Supplementary Note: Sequential mutation of a helical minibinder against an SCP2 domain-containing protein

The target was an SCP2 domain-containing protein from Pseudomonadota bacterium, and the sequence used may be a single domain of it. SCP2 domains are best known for binding sterols and other lipids. The binder was an 85-residue helical minibinder. All structures and outcomes below were computed by a model that judges the interface; none was measured.

Target sequence: MTIIDILQRGVDFSNTDEMTKEMLADFKDHRVGMKLDHEELTLVVKEGVISIEMGMQLDACHAAMQMKTIDVCSAIDNSFDLMEIREKGQLLKGDPTDMNIAVHFMATFPYFDAMVRLYQDDAGFREMVDQVKASL

Starting binder sequence: MDKMLEGVSEEVQKLVLFLAFLALVNDDALEFGKKLKKAPKEEYPKILKEALEHLREKYGMDPDKVMKKMDKFPDKYLRFRRERQ

In silico complex, binder last:
Amino acid sequence: MTIIDILQRGVDFSNTDEMTKEMLADFKDHRVGMKLDHEELTLVVKEGVISIEMGMQLDACHAAMQMKTIDVCSAIDNSFDLMEIREKGQLLKGDPTDMNIAVHFMATFPYFDAMVRLYQDDAGFREMVDQVKASL
Amino acid sequence: MDKMLEGVSEEVQKLVLFLAFLALVNDDALEFGKKLKKAPKEEYPKILKEALEHLREKYGMDPDKVMKKMDKFPDKYLRFRRERQ
């Protein structure tokens, strides 16, 4: 059981949940890199559909951030606060003086919002998140 | 952020969302967000005005252009948030 299993379950839910699909529908092409401890991945939102690519090529990313796995789990378990993410994470790609970069992170927000709701509503997903968080 | 959206107008809610996403990448936006979290809700329009003026003056940022790129997302999110409550 890894953070990747959690994130993939979130992808599967986001692409079937009607609320999340409607929010994602406005986003055409966004590639957001994530480095989580020793794992690298890319969240891809294309034509309103989110997916995960393993690995991160910064040149291909519109934005990228490094965070600890435990902090991502804490964002999912009903403590998600955008202000706390910036304090706990580090930009790997994105000009902090270019506010358009924030739009790329915003394209992934319906996905994280969906995982917060799934954590609250699905005991299996909650157990996955709690188990991974406790092992860290 | 949910607490920051309570007890304020929809127009103020959109500006709070805008600032919150900017705070992911910009330290000045982050500091204004922290100021909002500590402030009473009636101070929000003033603090948000200060934040937008600061970002425009210091970075040449045009919040209307960035808000336009958000398209319908803020309206959709705020509607869904109301429906869940």

The site on the target combined a greasy centre with a charged rim. Its centre was built from M19, M23, F27, L82, M83, M99, I101, A102, V103, F105, M106, F109 and P110. Around these lay the acids E22, D26, D81, E84, E87 and D113, with R86 and R117 as the basic residues. The starting binder covered the centre largely with helix 1 (F21, L22, L24, V25) and helix 4 (M70, F73, Y77, F80), and set lysines and arginines against the acids. It served as the first baseline. Each candidate below was compared with the baseline of the moment.

1. Candidate 1 carried the mutations M4I and R84W. M4I with R84W on the target: probable impairment, by prediction. The baseline was kept. Binder R84, in helix 4, had formed a salt bridge with the target's D113 and lain against M19 and R117. W84 kept only the contact with R117. Binder residue 4, in the N-terminal loop, made slight contact with the target's M83 before and after. The likeliest reason is that neutral tryptophan could not replace arginine's charge pairing with D113.

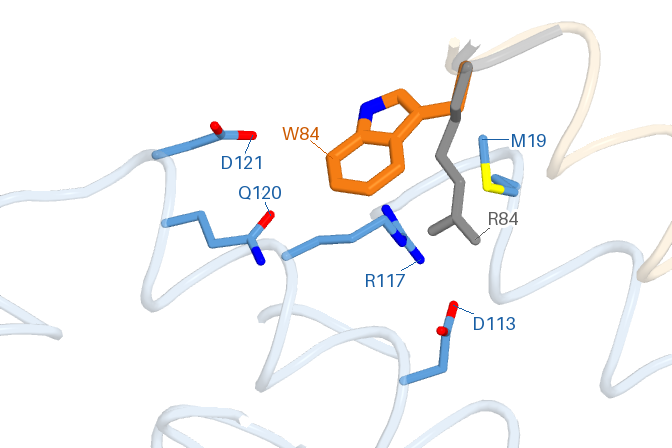
Close-up of R84W, with the old side chain in gray, the new one in orange and the target's M19, D113, R117, Q120 and D121 in blue. The close-ups each come from a single predicted structure, whose polar contacts are dashed; only those that persist from model to model count as bonds in the text.

2. Candidate 2 carried the mutations A20K and L30M. Summary line: A20K with L30M and binding to the target. Predicted direction: upward. Both mutations entered the baseline. Binder A20, in helix 1, had touched only the target's L82; K20 formed a salt bridge with D81 and also lay against L82 and M83. Binder M30, in helix 2, kept leucine's contacts with M83 and R86 and added E87. Two older contacts went, M1 with L82 and the K34 salt bridge with E87. A positive charge beside an acid probably helped, though the two mutations were not separated.

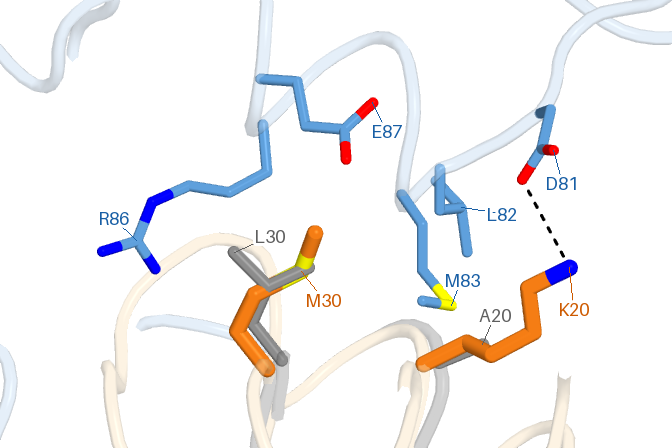
Close-up of L30M and A20K, with the target's D81, L82, M83, R86 and E87.

3. Candidate 3 carried the mutations V12I and E57K. Under this variant, interaction with the target was predicted to be about unaffected. The baseline was kept. Binder residues 12 (helix 1) and 57 (helix 3) had no steady contact with the target in either form. Only the packing of binder K69 against the target's N100 was lost. The small effect probably reflects the distance of both positions from the target.

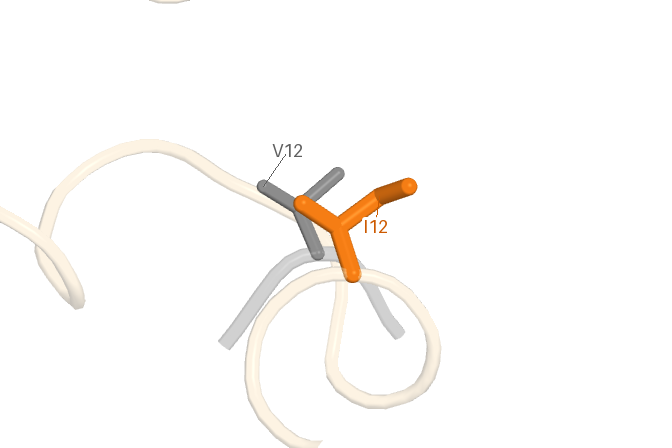
Close-up of V12I, where no target residue is close enough to be drawn.

4. Candidate 4 carried the mutations A23T and K76D. Affinity annotation (A23T, K76D): a large predicted decline from the baseline, which was kept. Binder K76, in helix 4, had paired with the target's D26, hydrogen-bonded to the backbone of E22 and rested on M23. D76 instead placed a negative charge near both E22 and D26. In helix 1, A23 had made a backbone hydrogen bond to the target's R86, whereas T23 made only slight contact with M83 and R86. Repulsion between like charges at position 76 is a likely contributor, but the share owed to A23T is unknown.

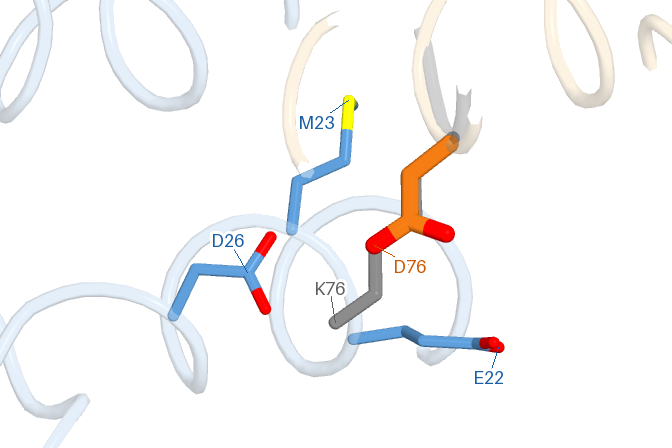
Close-up of K76D, with the target's E22, M23 and D26.

5. Candidate 5 carried the mutations M1L and Y77E. With both made, the binder was predicted to bind the target far worse. The baseline was kept. Binder Y77, in helix 4, had lain against the target's M23 and F109; E77 had no steady contact, and the whole binder settled in a different position. The change at residue 1 replaced a slight contact with the target's S79 by none. Glutamate is charged and has no ring, so it was probably a poor substitute beside M23 and F109.

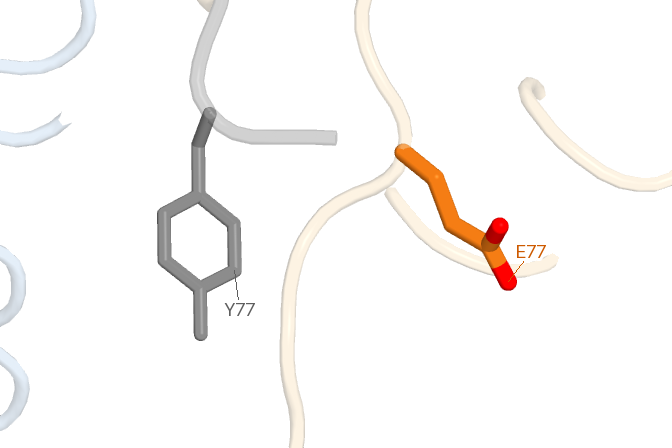
Close-up of Y77E, with the old binder laid onto the new pose and no target residue close enough to be drawn.

6. Candidate 6 carried the mutations A23L and F80V. A23L with F80V on the target: probable severe impairment, by prediction. The baseline was kept. Binder F80, in helix 4, had covered the target's M19, E22 and M23, and A23 had made its backbone hydrogen bond to R86. The model did not arrive at a trustworthy placement for the variant, so its new contacts cannot be read. Valine is much smaller than phenylalanine and may have left that patch poorly covered; A23L could equally have been at fault.

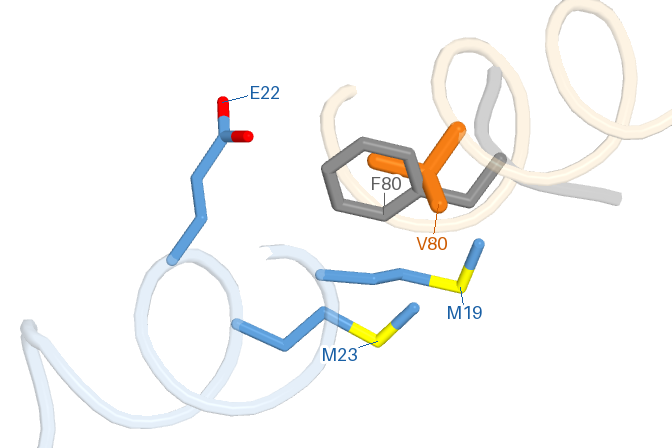
Close-up of F80V, with the target's M19, E22 and M23.

7. Candidate 7 carried the mutations K34L and F73Y. Summary line: K34L with F73Y and binding to the target. Predicted direction: downward. The baseline was kept. Binder F73, in helix 4, had sat among the target's M23, F27, M106, F109 and P110; Y73 lost F27 and F109. Binder L34, in helix 2, gained firmer contact with the target's M83 than K34 had. Elsewhere, Y77 lost F109 and R84 lost its salt bridge with D113. Tyrosine's polar hydroxyl was probably less at home in this greasy pocket.

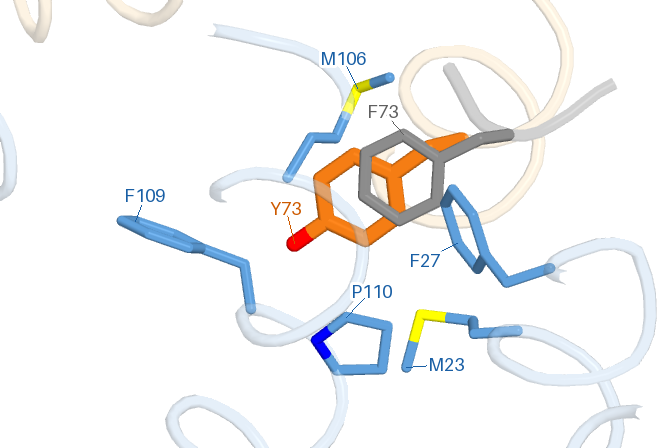
Close-up of F73Y, with the target's M23, F27, M106, F109 and P110.

8. Candidate 8 carried the mutations M4T and K72Y. Under this variant, interaction with the target was predicted to be strongly disfavoured. The baseline was kept. Binder M4 had rested on the target's M83, and T4 reached nothing. In helix 4, K72 had only grazed the target's D26, while Y72 lay against it. The binder's K20 salt bridge with D81 was lost, as were the contacts of L22 and V66 with M99. Y72 brought more contact but no positive charge to offer D26, which may be part of the reason.

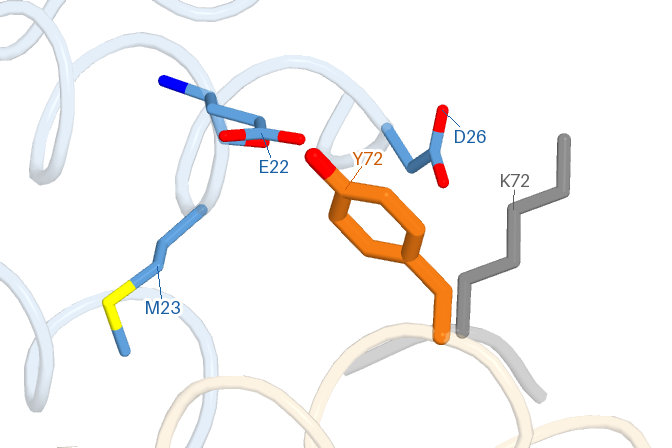
Close-up of K72Y, with the target's E22, M23 and D26.

9. Candidate 9 carried the mutations D2E and M61D. Affinity annotation (D2E, M61D): a predicted improvement over the baseline, and both mutations entered it. The contacts at the mutated positions do not explain this. Binder M61, at the start of helix 4, had lain against the target's T97 and M99, and D61 touched nothing. Residue 2 had no steady contact in either form. Elsewhere, binder M1 gained the target's M83 and F109, and K20 gained a salt bridge with E84, while M4 lost M83 and both K20 and F21 lost L82.

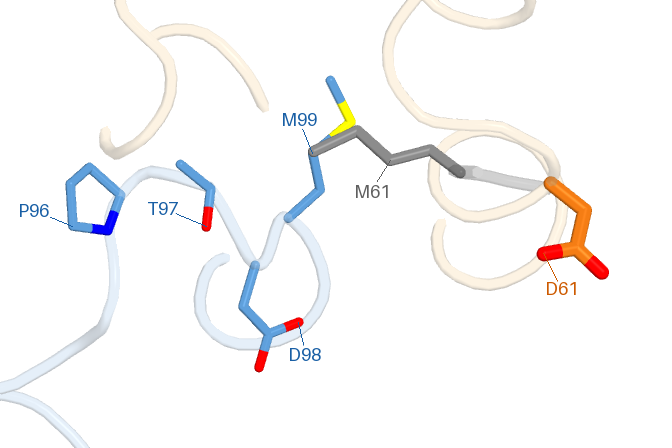
Close-up of M61D, with the target's P96, T97, D98 and M99.

10. Candidate 10 carried the mutations M1Y and F80Y. With both made, the binder was predicted to bind the target far worse. The baseline was kept. On contacts alone this was unexpected. Binder Y1 kept the backbone hydrogen bond to the target's D81 and the packing against M83 and F109, and added a hydrogen bond to D113. Binder Y80 kept M19, E22 and M23 and added a hydrogen bond to E22. The one visible drawback was binder E2 coming near D113, another acid, which hardly accounts for so large a drop.

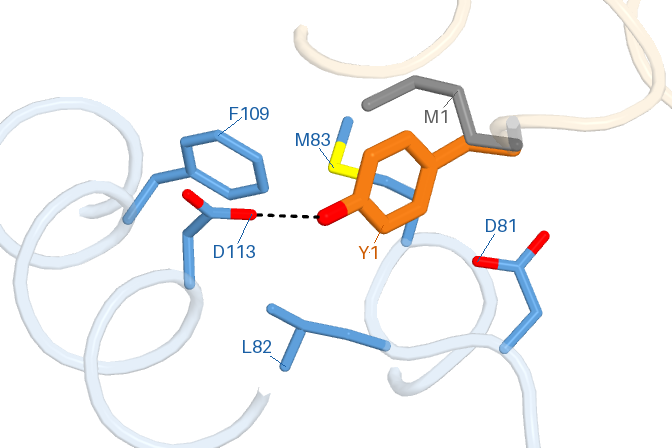
Close-up of M1Y, with the target's D81, L82, M83, F109 and D113.

11. Candidate 11 carried the mutations A23Q and P74F. A23Q with P74F on the target: probable improvement, by prediction. Both mutations entered the baseline. Binder A23 had only brushed the target's R86; the side chain of Q23 hydrogen-bonded to the backbone of M83 and lay against that residue. In helix 4, F74 made slight contact with M106 where P74 had made none. Some contacts were lost, including N26 with M99. Glutamine's longer, polar side chain is the likelier source of the gain, but P74F was never tested apart from it.

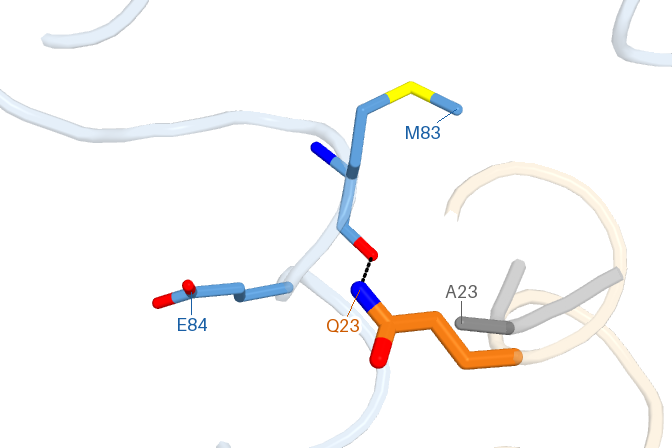
Close-up of A23Q, with the target's M83 and E84.

12. Candidate 12 carried the mutations N26Q and Y59A. Summary line: N26Q with Y59A and binding to the target. Predicted direction: sharply downward. The baseline was kept. Binder Y59, in helix 3, had lain against the target's T97 and M99; A59 kept only M99. In the loop after helix 1, Q26 made slight contacts with the same residues as N26 (R86, P96 and M99) and with T97 and D98 besides. Binder V25 lost its backbone hydrogen bond to R86. Alanine is probably too small to do the work of tyrosine's ring, although N26Q was not tested separately.

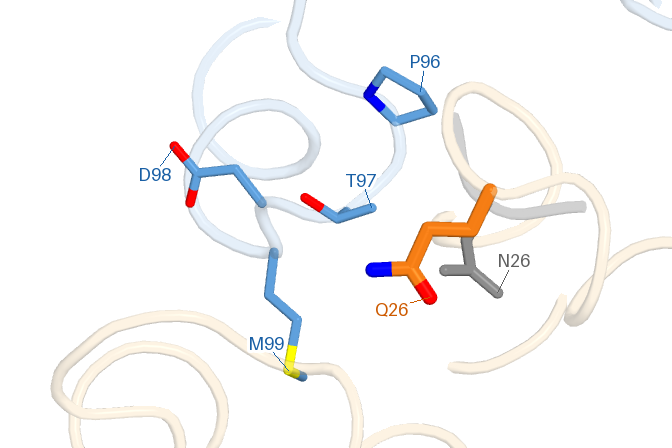
Close-up of N26Q, with the target's P96, T97, D98 and M99.

13. Candidate 13 carried the mutations M30E and K69P. Under this variant, interaction with the target was predicted to be disfavoured. The baseline was kept. Binder E30 gained a salt bridge with the target's R86, where M30 had packed. In helix 4, K69 had hydrogen-bonded to N100 and rested on V103, and P69 did neither. The backbone hydrogen bond from binder L24 to R86 also went. Proline's short side chain probably could not reach what lysine had reached, and the new salt bridge did not make up the difference.

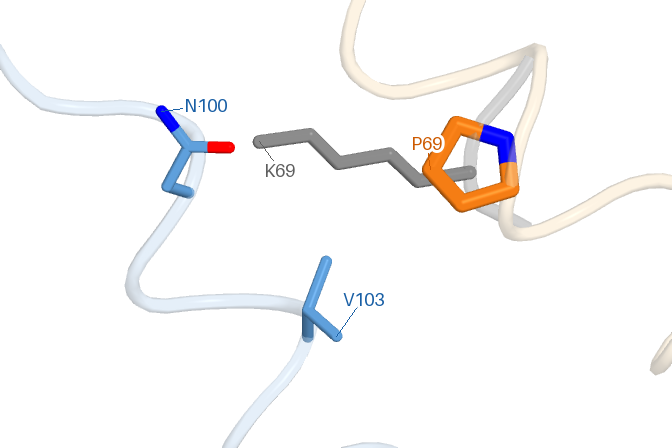
Close-up of K69P, with the target's N100 and V103.

14. Candidate 14 carried the mutations M30L and F80L. Affinity annotation (M30L, F80L): no clear predicted departure from the baseline, which was kept. Binder L30 still lay against the target's R86, and L80 still covered M19, E22 and M23. The binder's R84 lost its salt bridge with D113, while K76 gained packing on E22. Leucine is greasy and fairly large, which probably let it stand in at both positions.

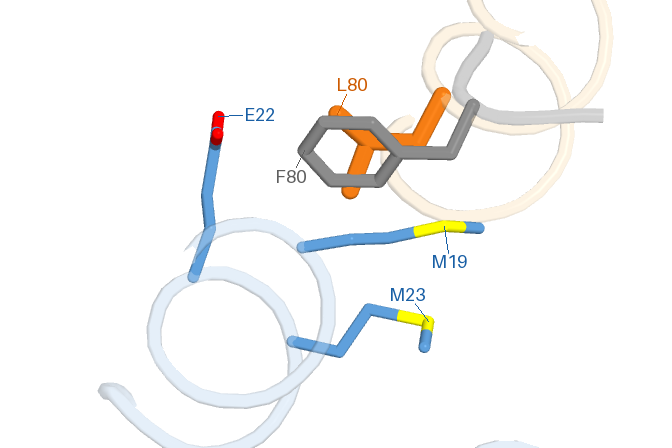
Close-up of F80L, with the target's M19, E22 and M23.

15. Candidate 15 carried the mutations K20R and M30Q. With both made, the binder was predicted to bind the target about equally well. The baseline was kept. Binder R20 held the same salt bridges with the target's D81 and E84 and the same packing on M83 as K20. Q30 made only slight contact with R86 and E87. Arginine and lysine carry the same positive charge, which probably explains the even result at position 20.

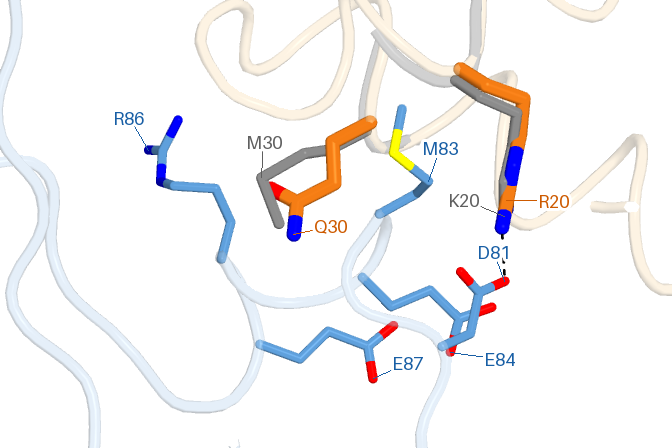
Close-up of K20R and M30Q, with the target's D81, M83, E84, R86 and E87.

16. Candidate 16 carried the mutations M30Y and K69E. M30Y with K69E on the target: probable wash, by prediction. The baseline was kept. Binder Y30 lay against the target's R86 as M30 had. E69 lost the hydrogen bond to N100 but kept its packing on V103, unlike P69 in candidate 13. Glutamate is long enough to maintain that contact, which may be why the change was tolerated.

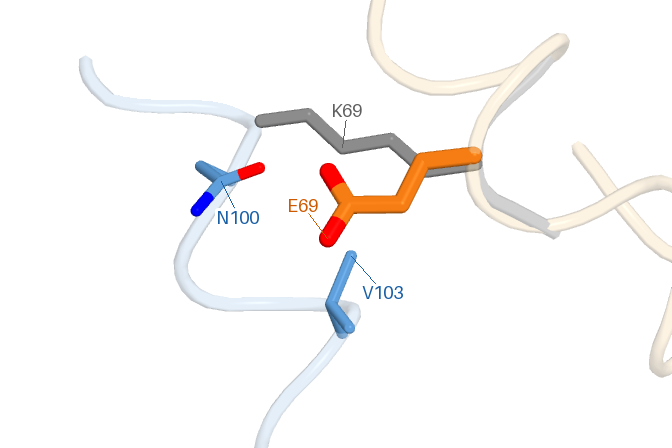
Close-up of K69E, with the target's N100 and V103.

17. Candidate 17 carried the mutations L52V and F80L. Summary line: L52V with F80L and binding to the target. Predicted direction: none to speak of. The baseline was kept. Binder residue 52, in helix 3, had no steady contact with the target in either form. L80 kept M19 and E22 but lost M23. The level result agreed with candidate 14, again suggesting that leucine is large and greasy enough for position 80.

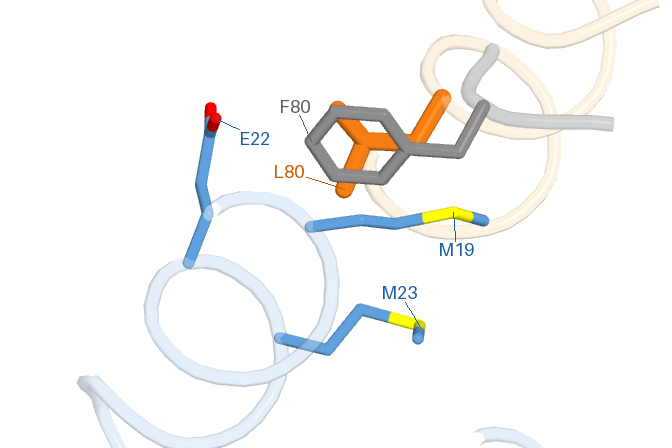
Close-up of F80L, with the target's M19, E22 and M23.

The overall best was therefore the baseline set by candidate 11, carrying A20K, L30M, D2E, M61D, A23Q and P74F. It was predicted to bind far better than the starting design.

Final binder sequence: MEKMLEGVSEEVQKLVLFLKFLQLVNDDAMEFGKKLKKAPKEEYPKILKEALEHLREKYGDDPDKVMKKMDKFFDKYLRFRRERQ

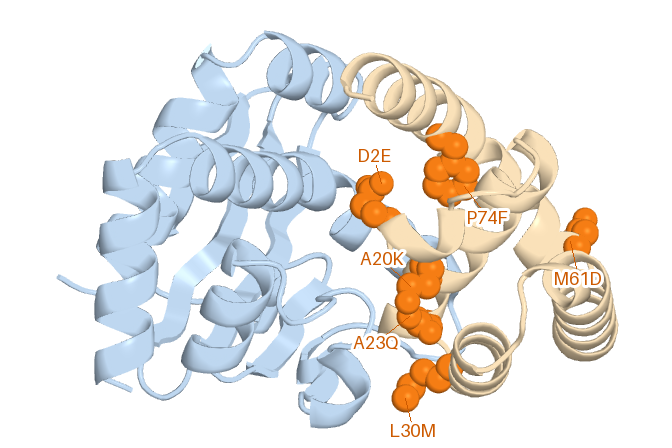
The whole final complex, with the target in pale blue, the binder in pale orange and the side chains that differ from the start as orange spheres.

What this target wants from a binder, as far as the predictions go, is a greasy core framed by positive charge. In helix 4, they favoured phenylalanine at 73, tyrosine at 77 and phenylalanine or leucine at 80, facing the target's M19, M23, M106 and F109. Valine or tyrosine at 80 appeared only in pairs that fared far worse. Tyrosine at 59, against T97 and M99, also looked worth keeping.

Around that core, the predictions favoured lysine or arginine at 20, facing D81 and E84, lysine at 76, facing E22 and D26, and arginine at 84, facing D113. Glutamine at 23 suited the backbone of M83, whereas threonine and leucine there came only in losing pairs. Position 30 was forgiving: leucine, glutamine and tyrosine all matched methionine in level pairs. Position 69 accepted glutamate, but proline there came with a loss.

The changes to avoid would be acids facing E22 and D26, a charge in place of Y77, and small residues where a large side chain covers the target. Because mutations were made in pairs, most of these lessons remain provisional, and the gain that came with D2E and M61D is still unexplained.